# Mutating a minibinder against an ACT domain-containing protein

The target is an ACT domain-containing protein, and its sequence here may cover only one domain. The binding site comprises a strand, a neighbouring helix and their adjoining loops.

Target sequence: MERRFYLVDAQVLPEVFLKVVRAKELLASGEARSISAATRSVDLSRSAFYKYKDCIFDSENGREVITVMATLRDETGALQSLLAGISAAGASIVTINQSTPENGAALVAVTIRTDTMQMTPEELTEKLSRQRMVVGVHCGYNL

Starting minibinder, 71 residues: EPEIKDSRRLIEAFIKNSNPESVSLQFIRDKSGGKNTFIVIVTLRYKDGTEKKYRYVARLDDSSLTFRLEN

In silico complex, binder last:
Amino acid sequence: MERRFYLVDAQVLPEVFLKVVRAKELLASGEARSISAATRSVDLSRSAFYKYKDCIFDSENGREVITVMATLRDETGALQSLLAGISAAGASIVTINQSTPENGAALVAVTIRTDTMQMTPEELTEKLSRQRMVVGVHCGYNL
Amino acid sequence: EPEIKDSRRLIEAFIKNSNPESVSLQFIRDKSGGKNTFIVIVTLRYKDGTEKKYRYVARLDDSSLTFRLEN
Repeated sequence: MERRFYLVDAQVLPEVFLKVVRAKELLASGEARSISAATRSVDLSRSAFYKYKDCIFDSENGREVITVMATLRDETGALQSLLAGISAAGASIVTINQSTPENGAALVAVTIRTDTMQMTPEELTEKLSRQRMVVGVHCGYNL
Repeated sequence: EPEIKDSRRLIEAFIKNSNPESVSLQFIRDKSGGKNTFIVIVTLRYKDGTEKKYRYVARLDDSSLTFRLEN
């Protein structure tokens, strides 16, 4: 079954979901440097965080934004291929940062909105890692 | 105005032209364009700490990523 999202007034949400949103905010702002620190700060279990982190979002702050950090081979078409894979997953690309390659590798940071994404960030990184030109890829949740 | 195909070629062109210490590309979704159009700010940084910036429009489709200078 494909993922479907609804807009819901926060007043009717169980507190655990509000804690998940707040923990994600602490991670995004850098106020918490790890999932352990963020979940501790809001009195939330790590298991509950992992269970719900990709299921609930704060609509007032816009959509969930994460950063895909990729190391690409320095080859023509590598960036285009990475971006095509992200778009195929249903993610909305917000920004891309690429700099001069070093030692035959290009570091790329792609900021994406995940609210329309058809898979989890972990599934996306696994799928992207299968591209020939991708040396490594991960999501920028933690420092 | 000439169209450049691929970010690697764009970066190489700037390196050859002025030998900057680094070339950085920042893509920002173009709100007035389609989902596949970006404004690209190219920042050249030099050893003496100076910077130069250029503005491109990039278009992404299934087979290409192309750049056109906007000024």

All structures are predictions, and every effect on binding comes from a computed interface score rather than an experiment.

Initially, the binder's first strand pairs with target V94, I96, Q98 and T100 through backbone hydrogen bonds. Its helix meets the target loop around D74, and its third and fourth strands face the target helix. Each round mutates the parent sequence, meaning the best binder so far.

## Contacts with the target helix and loops

Round 1 changes L to H at position 60, where the third-strand leucine rests against target L83. The variant is far inferior by the score. No reliable bound arrangement is predicted, possibly because a polar ring suits this hydrophobic surface poorly.

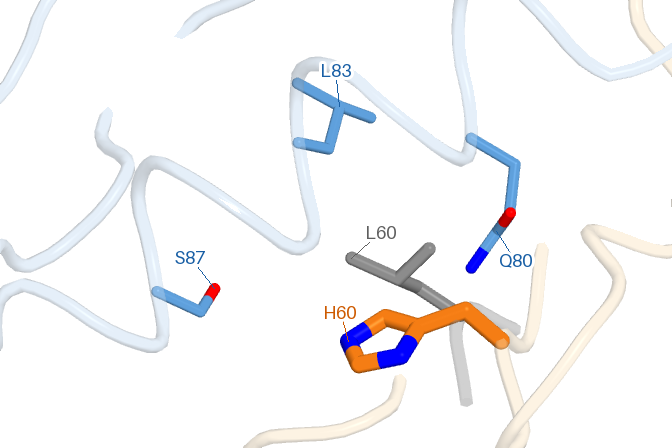
L to H at position 60, overlaid on the parent pose near target Q80, L83 and S87, with the old side chain gray, the new one orange and target residues blue. Each close-up shows one of several predicted models, with close polar atoms joined by dashes; some don't hold up in repeat predictions, and the text doesn't count them.

Round 2 combines V to I at position 23 with D to F at position 62. The backbones of binder V23, in the first strand, and D62, in a loop, hydrogen-bond to target T100 and Q80, respectively. By the score, the pair is far inferior. The binder cannot be placed with confidence, and either mutation could be responsible.

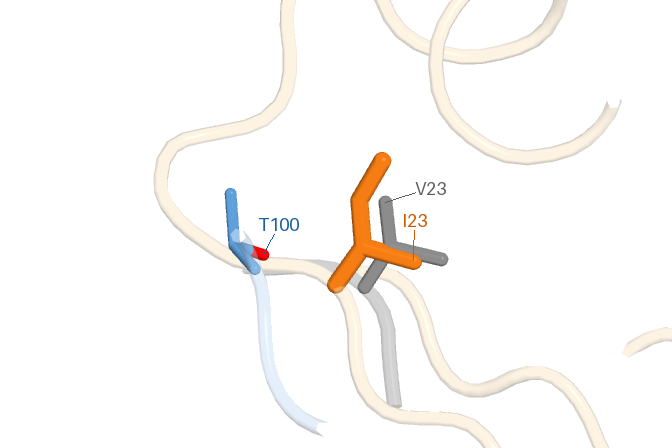
V to I at position 23, beside target T100.

Round 3 introduces R to K at position 8 and D to T at position 61. In the binder helix, R8 lies against target D74 and E75, forming a salt bridge with D74 and a hydrogen bond to its backbone. The backbone of binder D61 bonds to target Q80. The result is superior by the score and becomes the parent sequence. These contacts persist apart from the salt bridge, so they do not explain the gain, and neither mutation can be credited alone.

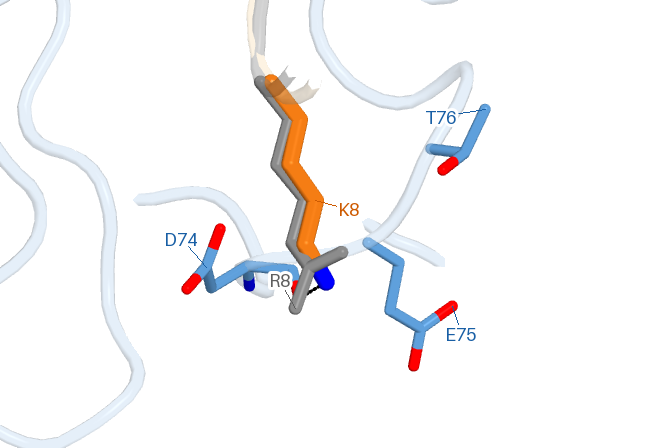
R to K at position 8, with target D74, E75 and T76.

## The binder sheet and its periphery

Round 4 tests F to E at position 38 with S to L at position 63. Binder F38, on the second strand, contacts target I93, while loop residue S63 only grazes target Q80. This variant is far inferior by the score and yields no dependable complex. Placing a charge against a hydrophobic side chain is a plausible cause, although the mutations are not separated.

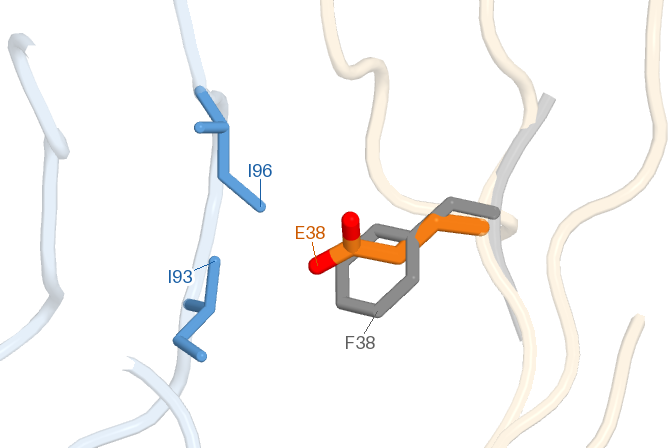
F to E at position 38, overlaid on the parent pose near target I93 and I96.

Round 5 changes E to I at position 70, a loop site near the binder's C terminus with no persistent target contact. The mutation is superior by the score and joins K8 and T61 in the parent sequence. The isoleucine makes no lasting contact either, and hydrogen bonds disappear between binder S7 and target Q98 and between binder R29 and the target I93 backbone. The contacts leave this gain unexplained.

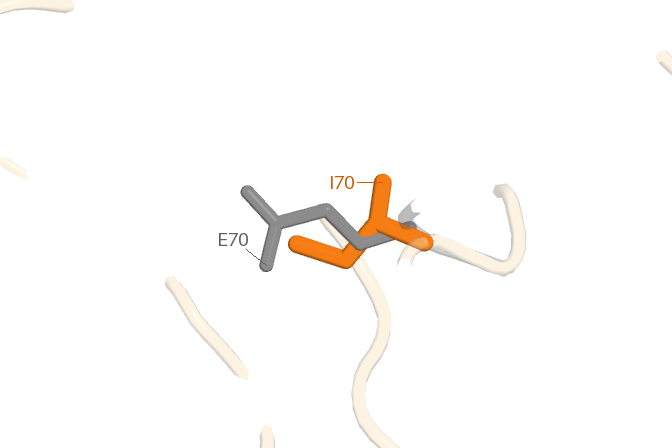
E to I at position 70, with no target residue near enough to draw.

Round 6 makes the mutation L to I at position 25, where the first strand pairs with the backbone of target Q98. It is inferior by the score. The hydrogen bond survives, so the cost may lie in how a side chain branched close to the backbone fits its surroundings.

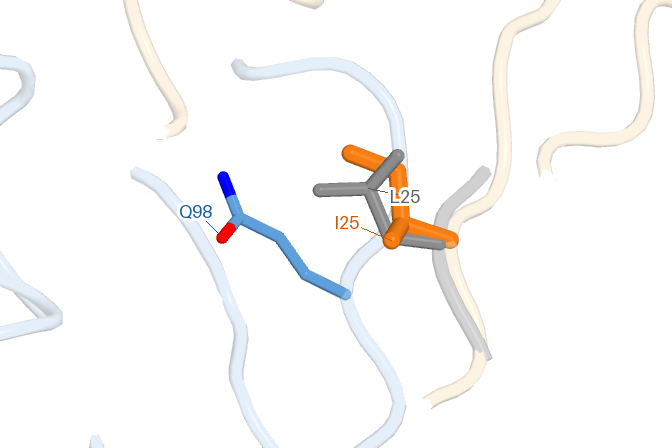
L to I at position 25, opposite target Q98.

Round 7 repeats L to I at position 25 and adds D to N at position 62, sites whose backbones bond to target Q98 and Q80, respectively. The combination is far inferior by the score, yet both bonds remain. Comparison with round 6 suggests that the asparagine adds a penalty in this background, perhaps through loss of the negative charge.

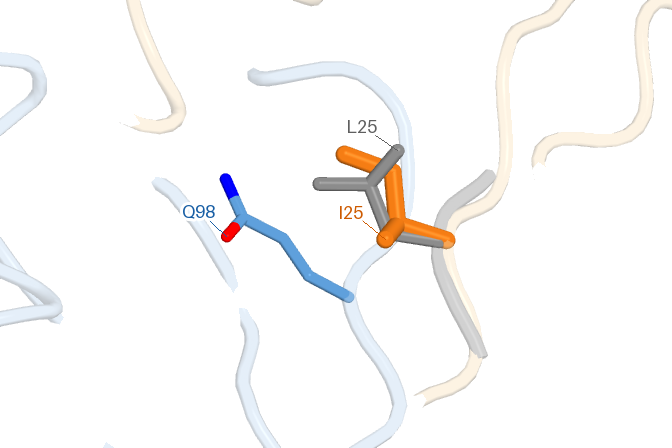
L to I at position 25, with target Q98.

## The hydrophobic face over the target helix and strand

Round 8 changes F to L at position 38, replacing the ring that sits against target I93. By the score, the variant is far inferior, and its placement is uncertain. Leucine is also hydrophobic, so the size or flat shape of phenylalanine probably matters, a reading consistent with round 4.

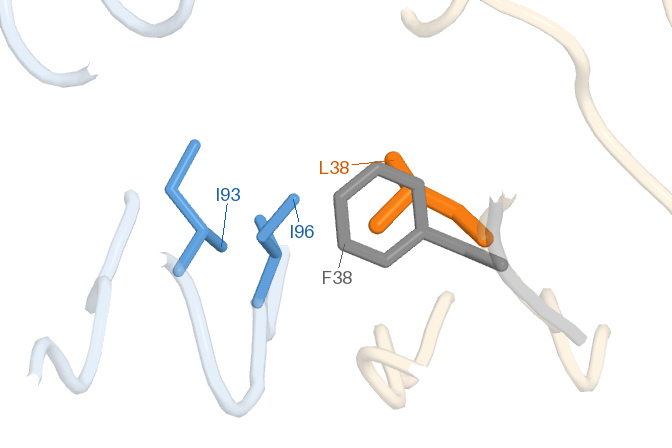
F to L at position 38, overlaid on the parent pose beside target I93 and I96.

Round 9 tests L to A at position 60, whose leucine now contacts both Q80 and L83 of the target. The mutant is far inferior by the score, with no trustworthy model of the complex. Together with the histidine result, this suggests a need for both bulk and nonpolar character.

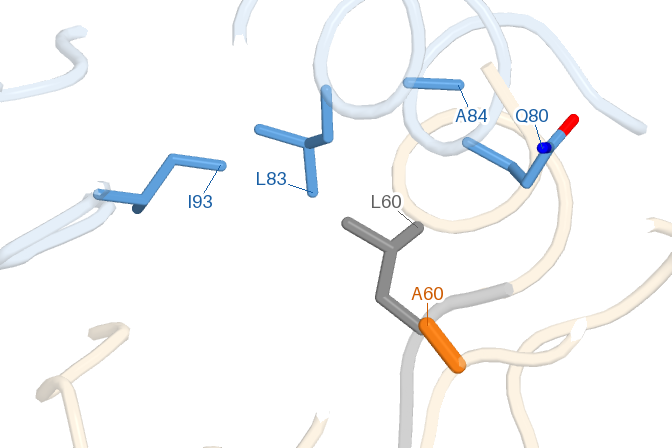
L to A at position 60, overlaid on the parent pose among target Q80, L83, A84 and I93.

Round 10 pairs D to I at position 62 with L to A at position 65. Binder D62 bonds through its backbone to target Q80, and L65, on the fourth strand, covers target L79 and Q80. The pair proves far inferior by the score. Binder I62 now meets target A84, while A65 only brushes target Q80. Binder L60 loses target L83, and binder K8 and T61 lose their hydrogen bonds, although contacts form with target N97 and Q98. The loss may reflect a looser fit along the target helix.

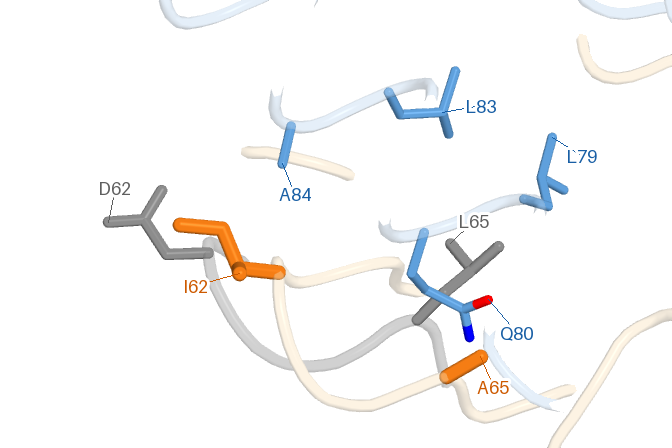
D to I at position 62 and L to A at position 65, with target L79, Q80, L83 and A84.

Round 11 alters the same contacts with target L79 and Q80, using D to T at position 62 and L to K at position 65. The outcome is far inferior by the score, and no convincing binding mode emerges. Lysine may be costly to bury beside target L79, but the threonine could also contribute.

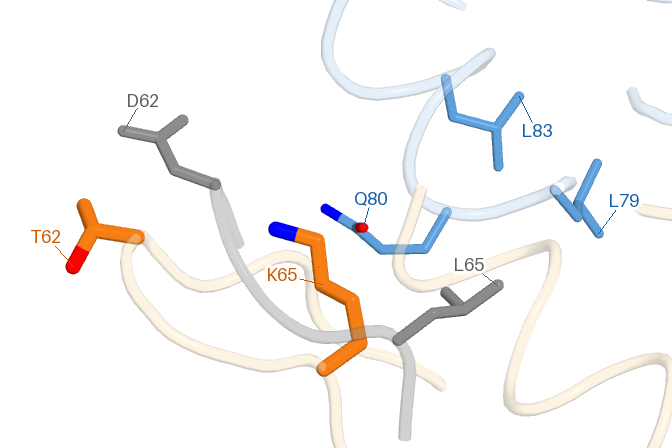
L to K at position 65 and D to T at position 62, overlaid on the parent pose near target L79, Q80 and L83.

Round 12 combines F to L at position 38, facing target I93, with L to V at position 65, facing target L79 and Q80. This design is far inferior by the score and cannot be positioned reliably. The position 38 mutation has that effect alone, so little can be concluded about valine.

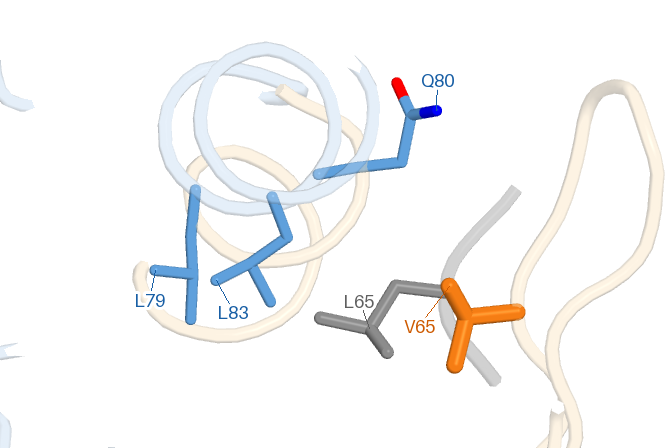
L to V at position 65, overlaid on the parent pose near target L79, Q80 and L83.

Round 13 introduces L to F at position 60 and L to M at position 65, replacing leucines that together cover target L79, Q80 and L83. The variant is inferior by the score. Binder F60 contacts target L83 and I93, M65 spans target L79, Q80 and L83, and binder S7 regains its bond to target Q98. Large nonpolar residues apparently preserve the complex, but at least one may fit less well than leucine.

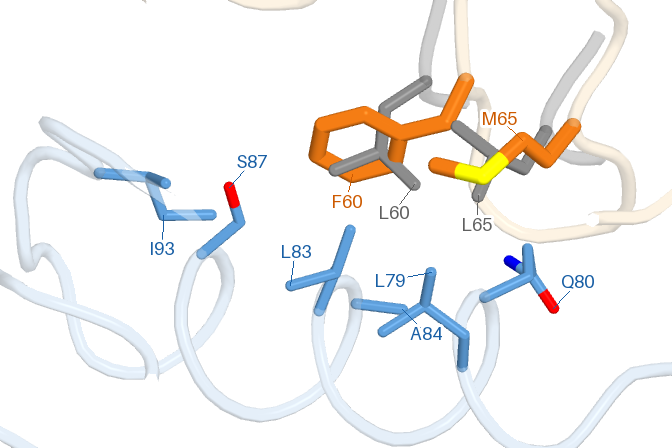
L to F at position 60 and L to M at position 65, with target L79, Q80, L83 and I93 among the surrounding residues.

## The paired strand and the binder helix

Round 14 changes V to G at position 23 and S to A at position 24. The valine's backbone bonds to target T100, and the serine makes marginal contact with target Q98. By the score, the result is far inferior, with no well-defined complex. Flexible glycine could disorder the pairing strand, though its effect is not isolated.

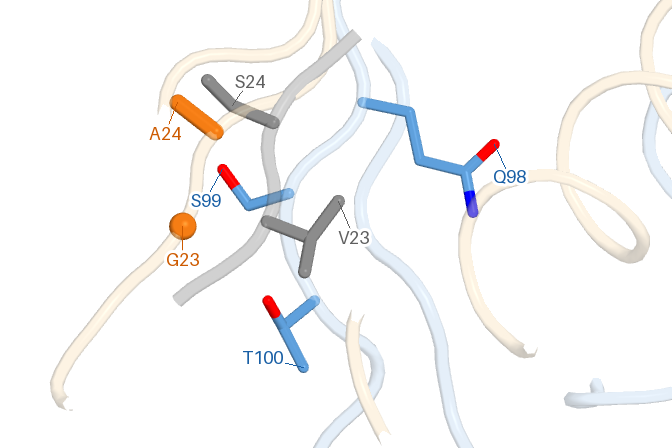
V to G at position 23 and S to A at position 24, overlaid on the parent pose along target Q98, S99 and T100.

Round 15 tests I to R at position 11 with F to M at position 27. Binder I11, in the helix, touches target P101 in this parent. Binder F27, in the first strand, lies against target L79 and I96 and pairs with the latter's backbone. The variant is superior by the score and becomes the parent sequence. R11 keeps the proline contact and adds a salt bridge to target D74, while M27 retains both interactions with target I96 but loses L79. Binder S22 gains contact with target T100 as binder V23 loses its backbone pairing there. The salt bridge may explain the gain, but neither mutation is tested alone.

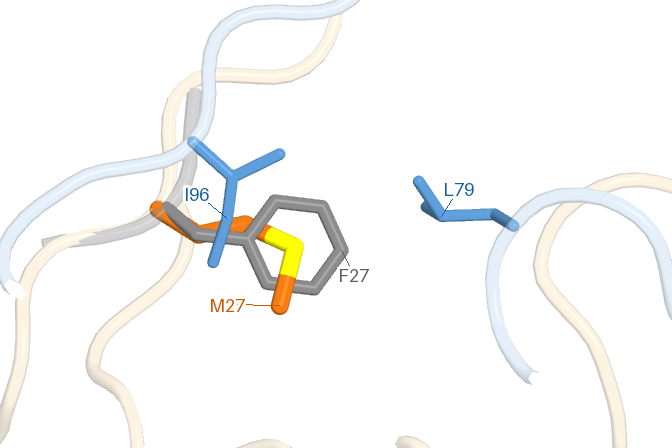
F to M at position 27 near target L79 and I96, with the previous binder overlaid on the new pose.

Round 16 changes S to T at position 22, where the first-strand serine rests against target T100. The two designs are about equal by the score, and the parent sequence is retained. Threonine makes the same contact, suggesting that its extra methyl group adds little.

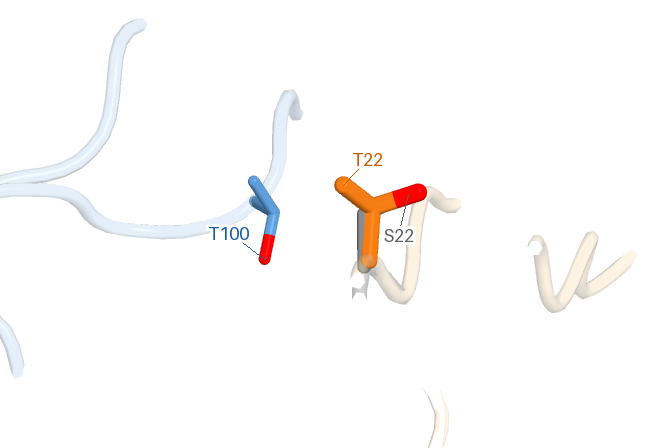
S to T at position 22, beside target T100.

## The interface as a whole

The best design comes from round 15 and is far superior to the start by the score, with a confidently predicted interface. It carries R to K at position 8, I to R at position 11, F to M at position 27, D to T at position 61 and E to I at position 70.

Final sequence: EPEIKDSKRLREAFIKNSNPESVSLQMIRDKSGGKNTFIVIVTLRYKDGTEKKYRYVARLTDSSLTFRLIN

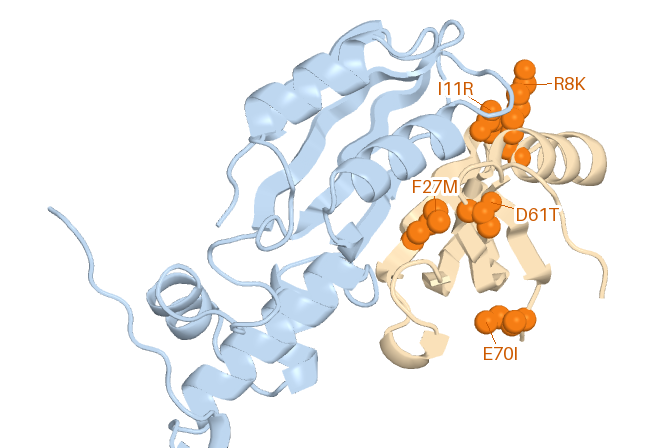
The final complex, with the target pale blue, the binder pale orange and side chains that differ from the start as orange spheres.

The predictions favor a binder strand whose backbone at positions 23, 25, 27 and 29 bonds along target V94 to T100, with leucine preferred to isoleucine at 25 and either serine or threonine at 22. Beside it, they favor a closely fitted hydrophobic face: phenylalanine at 38 against target I93 and I96, and leucines at 60 and 65 against target L79, Q80 and L83. Binder T61 and D62 offer backbone hydrogen bonds to target Q80. Lysine at 8 and arginine at 11 appear to suit the acidic loop around target D74, and methionine at 27 to suit target I96, although each is supported only by a paired mutation.

Designs are predicted to fare worse when they shrink the hydrophobic face or put polar side chains into it. On evidence from combined mutations only, the predictions also disfavor replacing binder D62, exchanging both leucines of that face for other large residues, and putting glycine in the pairing strand.